# A nanobody against KhpA, substitution by substitution

A lone arginine stands among isoleucines on the helical side of this site on KhpA, an RNA-binding protein from the Microgenomates group. Next to the helices lie strands with a mix of charged and nonpolar side chains.

Target sequence: MKEFINYLVSLIVDNPQDVEVSERILDEKSIQYIISANEKDIGKIIGKGGKIIQAIRNIVKVLAVKHDKQVRIEVA

Starting nanobody: QLQLVESGGGLVQAGGSMRLSCAASRNDDIAYMGWHRQAPGKQRELVAKIVGDFIKYADSVKGRFTISRDNTKNTVYLQMNSLKVEDTAVYYCAARLFNSITMYWGQGTQVTVSS

Folding the sequences together gives this model.
């Protein structure tokens, strides 16, 4: 999932080389992903009204259910 | 509101060391803490940042500077070793909360490296 999130975010931003996704395992079923990127790209990842980051969350959560995981996806 | 207070800085001889500190006023949902610097006549540039467990350094400071964080005090540190005259700048602490576009900045602290 970490690589998939990186791929999605890299398609959206102007500086894909600066995209970094951190993974923190919270417990057996829960994972936190933290998206880091160029300062100029943070607004693009969040999107107007938070719509872009929410779309990313929705897609990734579908995959998380398939693997019996709960995920939190946050932008740093 | 997030307030950042830098401490440290001052005058140091080339080859010397200095440690900067930045305390955040409160708030455990800080996603990003880092240091930027601005030399006279130059643009502000990233020096080092911590995002979760990920640390990034500017190429110009790799191997000489170390960023660390004390989560119990909401404080980030920058240990600067092997200082060069080119490191002379105003150093700014920066922080951002999760899922926000707003960067909070400290007031800045002058670091001057003399030959």
């Amino acid at each position: 999932m970490k690589e998939f999130i990186n791929y999605l975010v890299s398609l959206i931003v102007d500086n894909p080389q600066d995209v970094e996704v951190s993974e923190r395992i919270l417990d057996e079923k829960s994972i936190q992903y933290i998206i880091s990127a160029n300062e100029k790209d943070i607004g693009k990842i969040i999107g107007k009204g938070g719509k872009i980051i929410q779309a990313i969350r929705n897609i990734v959560k579908v995959l998380a259910v398939k693997h019996d995981k709960q995920v939190r996806i946050e932008v740093a | 509101q997030l307030q950042l207070v830098e401490s440290g800085g001052g005058l140091v001889q080339a080859g010397g060391s200095m440690r900067l500190s930045c305390a955040a006023s409160r708030n455990d949902d800080i996603a990003y803490m880092g240091w930027h610097r601005q030399a006279p006549g130059k643009q502000r540039e990233l020096v080092a940042k911590i995002v979760g467990d990920f640390i990034k350094y500017a190429d110009s400071v790799k191997g000489r500077f170390t960023i660390s964080r004390d989560n119990t005090k909401n404080t980030v540190y920058l240990q600067m070793n092997s200082l060069k005259v080119e490191d002379t700048a105003v150093y700014y602490c920066a922080a951002r909360l999760f899922n926000s576009i707003t960067m909070y900045w400290g007031q800045g602290t002058q670091v001057t490296v003399s030959s």

All structures and binding effects here are computed rather than measured, and they may be mistaken. Numbering is sequential along each chain, not by an antibody scheme. Every substitution is in the binder, and each mutant is made from and compared with the incumbent, the best design so far.

## Arginine 96 to phenylalanine, asparagine 99 to serine

In the binder's CDR3, Arg96 forms a salt bridge with target Glu39, rests on Ile42 and hydrogen-bonds to the Ala76 backbone. Binder Asn99 hydrogen-bonds to target Arg57 and the Val75 backbone.

The substitutions greatly reduce predicted affinity. No reliable bound arrangement emerges, perhaps because phenylalanine cannot replace arginine's polar bonds and serine has less reach than asparagine.

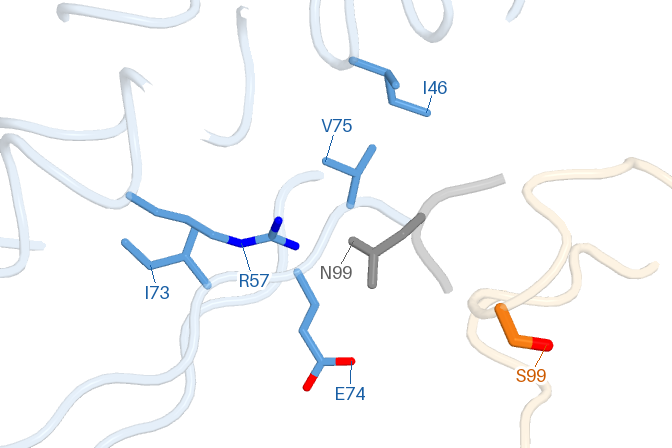
Asparagine 99 to serine near target Arg57 and Val75, with the old side chain gray, the new one orange and target residues blue. Each close-up shows one of several predicted models, with close polar atoms joined by dashes; the text goes by what most predictions agree on, which may be fewer bonds.

## Phenylalanine 54 to leucine, phenylalanine 98 to glutamate

Binder Phe54, in CDR2, lies against target Glu20, while binder Phe98, in CDR3, covers target Ile34 and Glu74.

The modelled hold is looser, and the mutant's placement is uncertain. Glutamate may be repelled by target Glu74, though losing either ring could also matter.

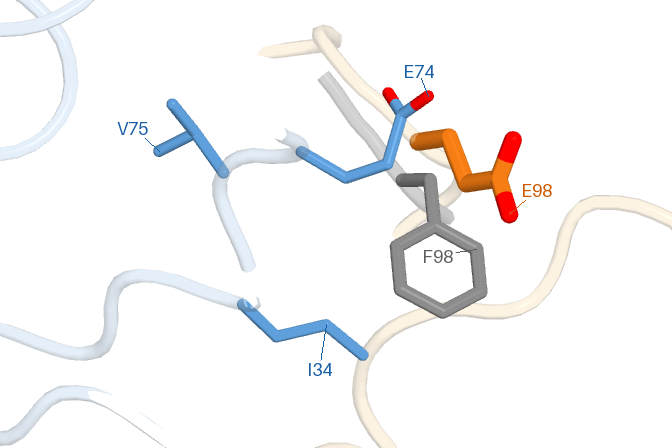
Phenylalanine 98 to glutamate beside target Ile34 and Glu74.

## Alanine 31 to valine, valine 51 to leucine

Binder Ala31, in CDR1, touches target Ala76, and binder Val51, in CDR2, touches target Ser36.

Predicted affinity is about level, so the starting design stays. The binder shifts: its Leu51 meets target Ile34, Glu74 and Ala76, and its Lys49 pairs with target Glu39. Salt bridges from binder Lys56 and Arg96 disappear, plausibly cancelling the gains.

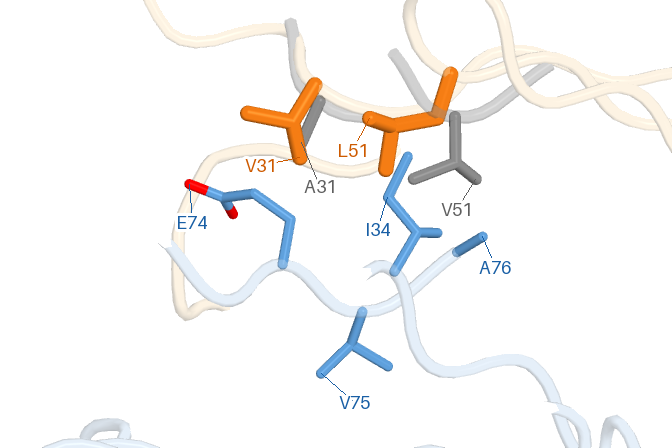
Valine 51 to leucine and alanine 31 to valine near target Ile34, Glu74 and Ala76.

## Glycine 52 to glutamate, asparagine 99 to aspartate

Binder Gly52, in CDR2, only grazes target Ile34. Binder Asn99 bonds to target Arg57 and the Val75 backbone.

This mutant is predicted to grip better and becomes the incumbent. Its Glu52 hydrogen-bonds to target Gln32 and bridges to Arg72, while its Asp99 rests on target Ile53 and bridges to Arg57. The pose shifts, bringing binder Lys49 to target Glu39 and Ala76. Pairing acids with arginines probably outweighs Asp99's closeness to the target's negative Glu74.

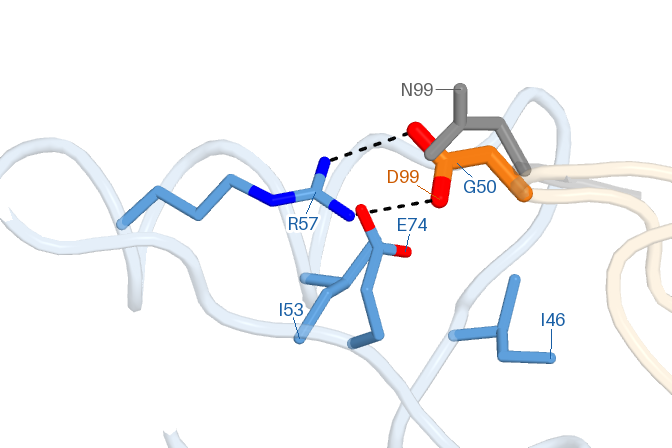
Asparagine 99 to aspartate among target Ile53, Arg57 and Glu74.

## Aspartate 53 to glutamate, lysine 56 to asparagine

Both CDR2 residues form salt bridges, Asp53 with target Arg24 and Lys56 with target Glu20.

The computed interaction is far weaker, with no dependable pose. Glutamate keeps the charge at position 53, so losing lysine's charge is the likelier cause, although neither substitution is isolated.

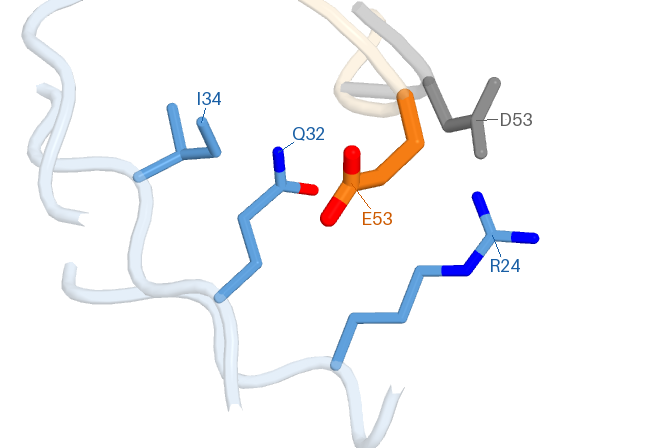
Aspartate 53 to glutamate near target Arg24 and Gln32.

## Lysine 56 to arginine, aspartate 99 to glycine

Binder Lys56 pairs with target Glu20, and binder Asp99 with target Arg57.

The prediction is a large loss, and the bound geometry is unresolved. Glycine cannot form the bridge to Arg57 and may loosen CDR3. Arginine preserves lysine's charge but might fit differently.

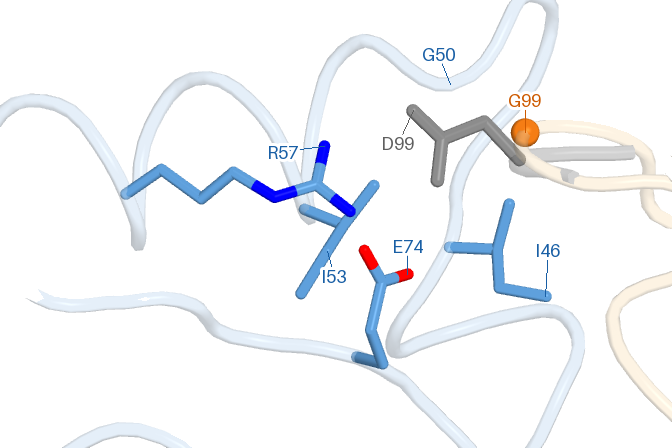
Aspartate 99 to glycine near target Ile53 and Arg57.

## Tyrosine 32 to phenylalanine, aspartate 53 to leucine

Binder Tyr32, in CDR1, leans on target Ala76. Binder Asp53 lies along target Arg24 and pairs with its charge.

These substitutions sharply reduce expected affinity and leave no trustworthy pose. Both strip away polar groups, and either loss could be responsible.

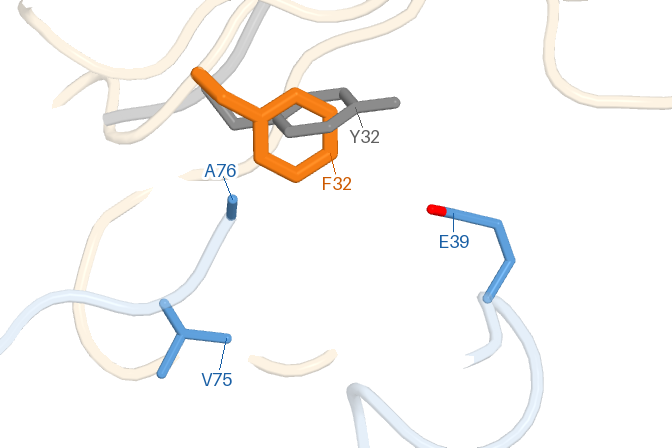
Tyrosine 32 to phenylalanine near target Glu39 and Ala76.

## Aspartate 28 to serine, glutamate 52 to glycine

Binder Asp28, in CDR1, has no lasting target contact, whereas binder Glu52 engages target Gln32 and Arg72.

The predicted hold loosens. Neither new residue keeps a contact, suggesting that Glu52's bonds contribute, though an indirect effect from position 28 remains possible.

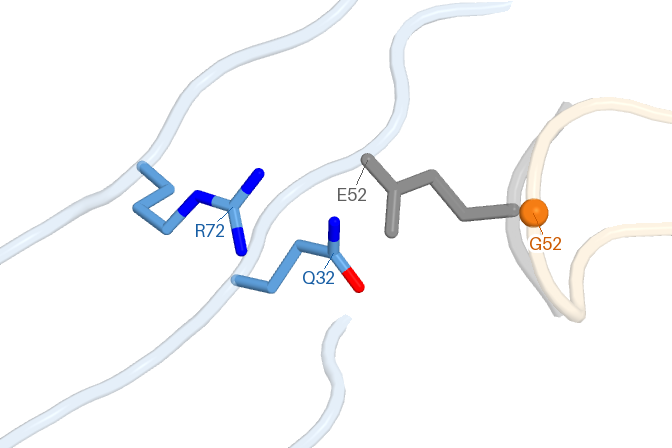
Glutamate 52 to glycine opposite target Gln32 and Arg72.

## Phenylalanine 54 to tyrosine

Binder Phe54 now spreads across target Ser22, Ile34, Ser36 and Ala76.

This mutant shows a loss of predicted affinity. The pose moves, the ring settles on target Glu20, and binder Lys49 loses its bonds to target Glu39 and Ala76. In this background, the added hydroxyl seems to unseat the ring.

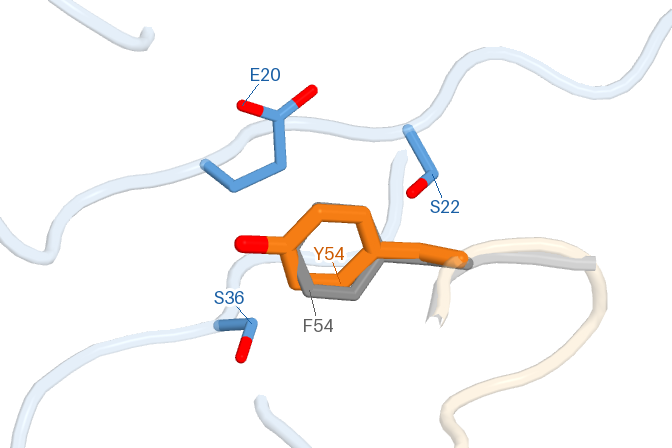
Phenylalanine 54 to tyrosine near target Glu20, Ser22 and Ser36.

## Lysine 56 to histidine, arginine 96 to methionine

Binder Lys56 bridges to target Glu20. Binder Arg96 rests on target Ile46 and hydrogen-bonds to the Val75 backbone.

The mutant is modelled to grip far worse and cannot be placed reliably. Histidine is mostly neutral and methionine lacks arginine's hydrogen-bond donors, so both polar attachments probably suffer.

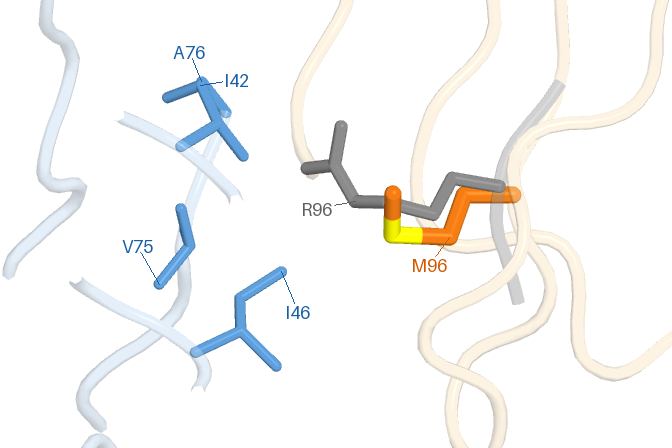
Arginine 96 to methionine near target Ile46 and Val75.

## Aspartate 53 to tyrosine, aspartate 99 to asparagine

These binder aspartates pair with target Arg24 and Arg57, respectively.

The predicted interaction is weaker than the incumbent's. Both salt bridges give way to hydrogen bonds, and binder Asn99 regains the target Val75 backbone. The pose shifts, parting binder Lys49 from target Glu39. Neutral bonds apparently fail to make up for the lost charge pairing here.

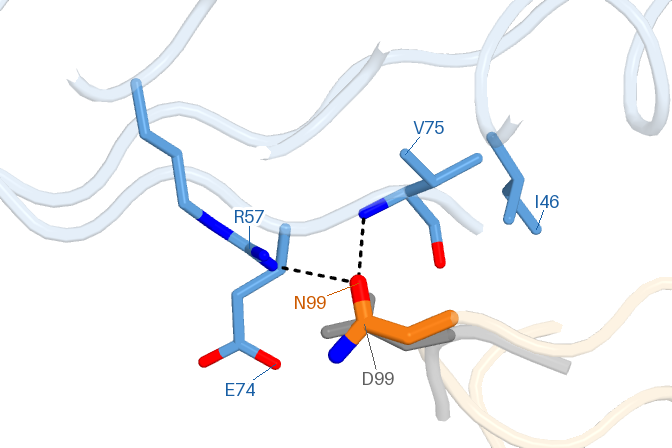
Aspartate 99 to asparagine beside target Arg57, Glu74 and Val75.

## Tyrosine 32 to glycine, aspartate 99 to tyrosine

Binder Tyr32 contacts target Ala76, and binder Asp99 sits against target Ile53 and Arg57.

The computed result is a large loss, without a credible pose. Removing the CDR1 ring may cost packing, while a bulky neutral residue likely suits the space by Arg57 poorly.

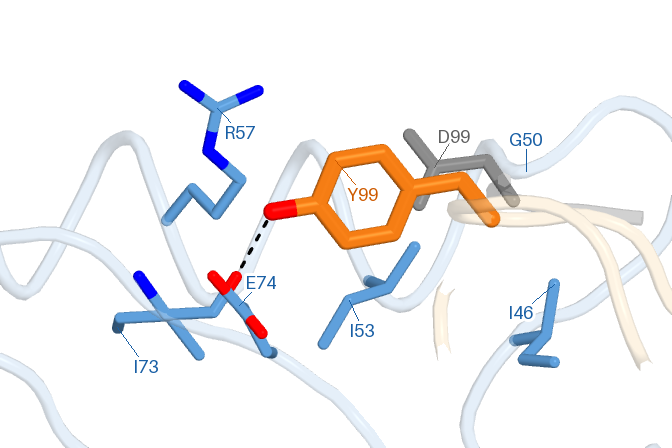
Aspartate 99 to tyrosine among target Ile46, Ile53 and Arg57.

## Alanine 31 to serine, isoleucine 101 to alanine

Binder Ala31 now lacks a steady partner. Binder Ile101, in CDR3, presses on target Gly43 and Ile46 in a helix.

The substitutions enhance predicted affinity and are carried forward. Binder Ser31 hydrogen-bonds to target Glu74, binder Ala101 still reaches target Ile46, and binder Asp99 no longer sits close to Glu74. The new bond, reduced crowding or both could account for the gain.

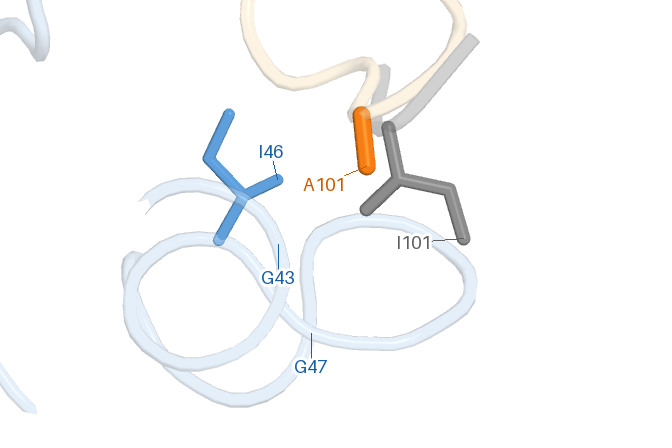
Isoleucine 101 to alanine beside target Gly43 and Ile46.

## Serine 31 to threonine, aspartate 53 to serine

Binder Ser31 bonds to target Glu74, and binder Asp53 bridges to target Arg24.

The modelled hold is about as tight, and the incumbent stays. Binder Thr31 merely brushes Glu74, while binder Ser53 lies against Arg24 and hydrogen-bonds to it. Position 53 therefore seems not to require a charge.

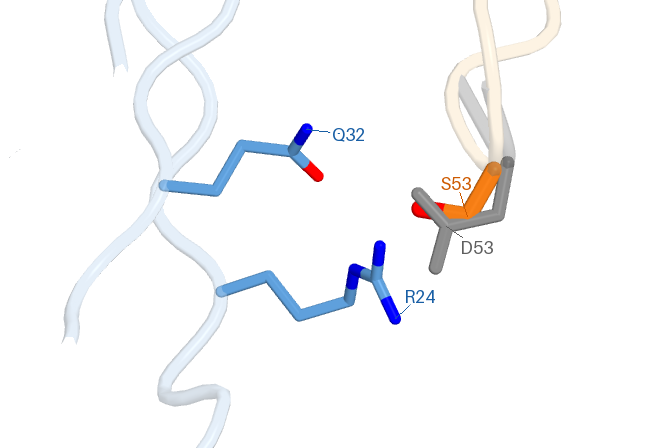
Aspartate 53 to serine near target Arg24 and Gln32.

## Serine 31 to isoleucine, lysine 49 to phenylalanine

Binder Ser31 bonds to target Glu74. Binder Lys49, in CDR2, bridges to target Glu39 and hydrogen-bonds to Ser36 and the Ala76 backbone.

Predicted affinity falls steeply, and no convincing complex forms. Neither hydrophobic side chain can supply those bonds, and the lysine's network is plausibly the greater loss.

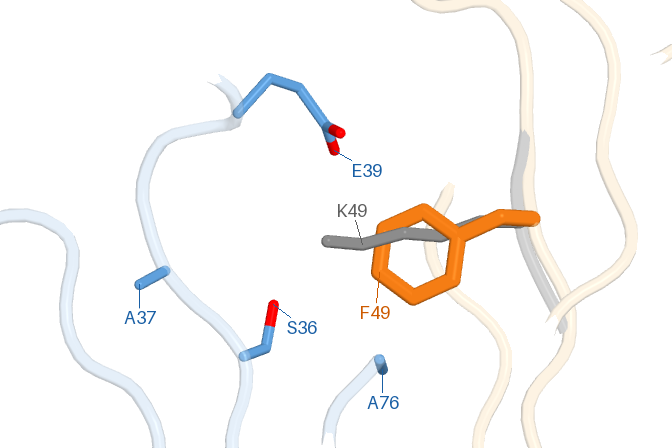
Lysine 49 to phenylalanine among target Ser36, Glu39 and Ala76.

## Phenylalanine 98 to arginine

Binder Phe98 lays an uncharged ring against the target's acidic Glu74.

With arginine, the binder is expected to grip better, making this the incumbent. Arg98 keeps the packing and adds a salt bridge to Glu74. That pairing likely outweighs its proximity to target Arg57 and the loss of binder Ser31's hydrogen bond.

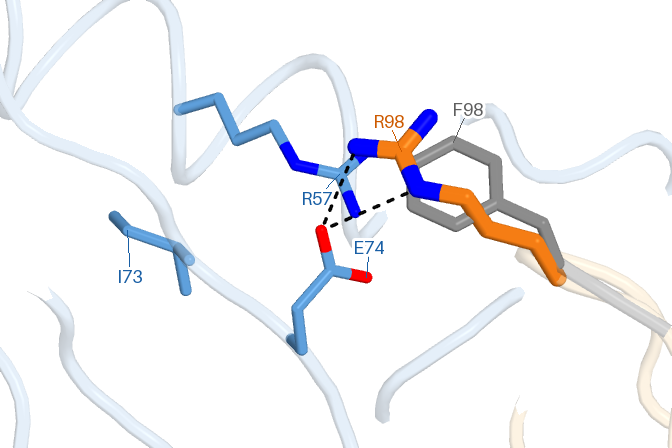
Phenylalanine 98 to arginine near target Arg57 and Glu74.

## Arginine 98 to tyrosine, serine 100 to lysine

Binder Arg98 bridges to target Glu74, while its CDR3 neighbor Ser100 skims target Ile46.

The computed interaction weakens. Binder Tyr98 touches Glu74 without a salt bridge, and binder Lys100 gains no firm contact. Positive charge appears to help where it meets an acid.

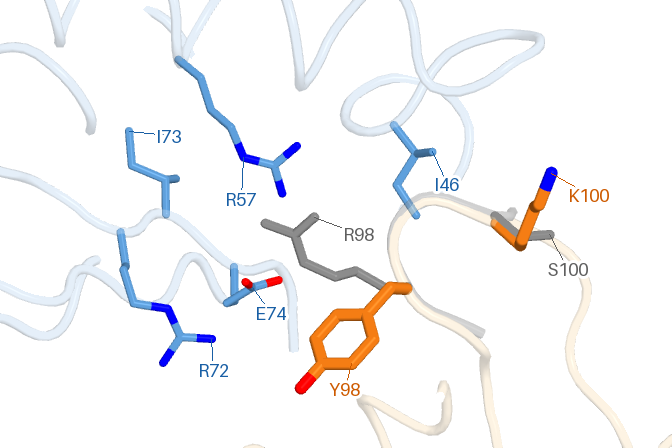
Arginine 98 to tyrosine and serine 100 to lysine near target Ile46 and Glu74.

## Aspartate 53 to glutamate, phenylalanine 54 to tyrosine

Binder Asp53 engages target Arg24 and Gln32. Binder Phe54 covers target Glu20, Ser22, Ile34, Ser36 and Ala76.

The prediction is essentially no change, so neither substitution is kept. Binder Glu53 preserves the Arg24 bridge, and binder Tyr54 stays seated while hydrogen-bonding to Glu20. Tyrosine's effect thus seems to depend on the surrounding sequence.

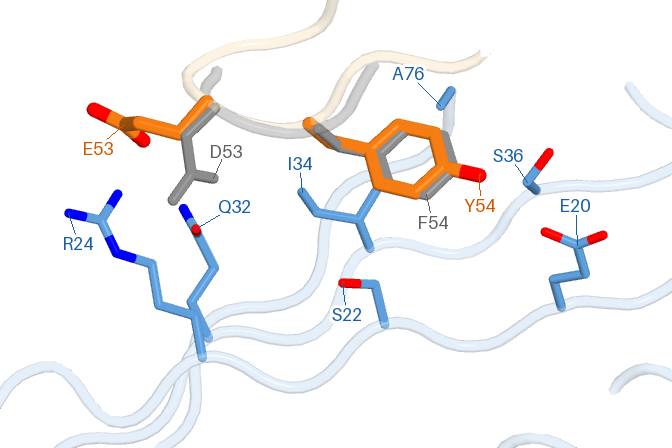
Phenylalanine 54 to tyrosine and aspartate 53 to glutamate near target Glu20, Arg24 and Ile34.

## Aspartate 53 to tryptophan, methionine 103 to tyrosine

Binder Asp53 bonds to target Arg24 and Gln32, while binder Met103, in CDR3, scarcely reaches target Glu39.

The substitutions enhance predicted affinity and are kept. Binder Trp53 spans target Ser22, Glu23, Arg24, Gln32 and Ile34, retaining a hydrogen bond to Gln32. Binder Tyr103 hydrogen-bonds to target Glu39, which the binder's framework Leu46 now touches. Broader packing and the new bond together probably repay the lost salt bridge.

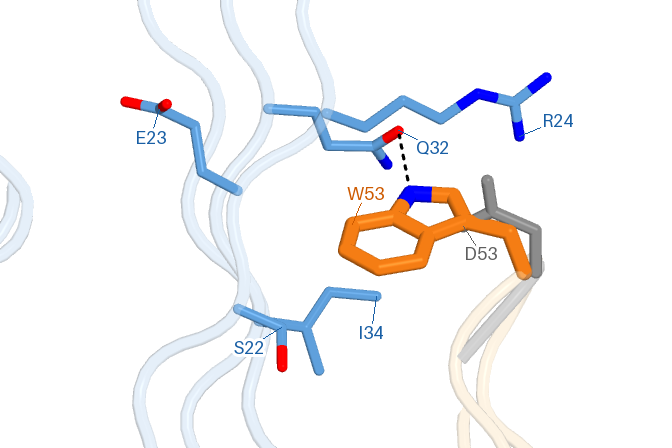
Aspartate 53 to tryptophan over target Ser22, Arg24, Gln32 and Ile34.

## The final design and what the predictions favor

This last mutant is the best overall, with a confidently modelled interface and far better predicted binding than the start. It carries Ser31, Glu52, Trp53, Arg98, Asp99, Ala101 and Tyr103.

Final sequence: QLQLVESGGGLVQAGGSMRLSCAASRNDDISYMGWHRQAPGKQRELVAKIVEWFIKYADSVKGRFTISRDNTKNTVYLQMNSLKVEDTAVYYCAARLRDSATYYWGQGTQVTVSS

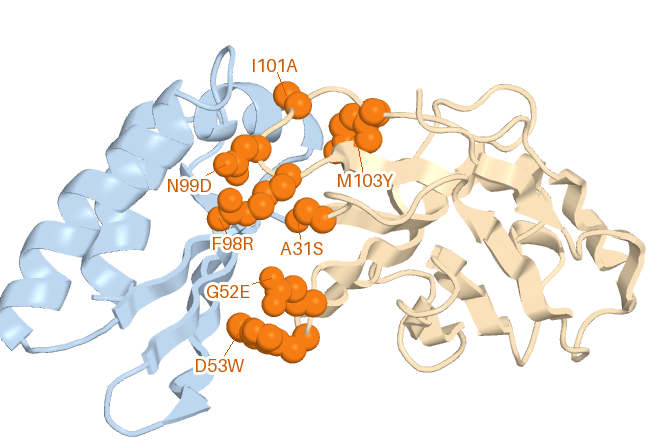
The final complex, with the target pale blue, the binder pale orange and side chains that differ from the start as orange spheres.

The predictions favor charges matched locally across CDR2 and CDR3. Acids at binder positions 52 and 99 face target Arg72 and Arg57, while binder Lys49, Lys56 and Arg98 meet target Glu39, Glu20 and Glu74. Binder Lys49 and Arg96 also hold the backbone of the target's terminal Ala76.

They also favor aromatic cover, with binder Trp53 and Phe54 on the strands, Tyr32 on target Ala76 and Tyr103 bonding to target Glu39. Small residues suit binder positions 31 and 101.

The substitutions to avoid are those that strip the charge from binder positions 49, 52, 56, 96, 98 or 99, or put an acid at 98. Most substitutions come in pairs, so individual roles remain inferences, and arginine at 98 is the only predicted gain shown on its own.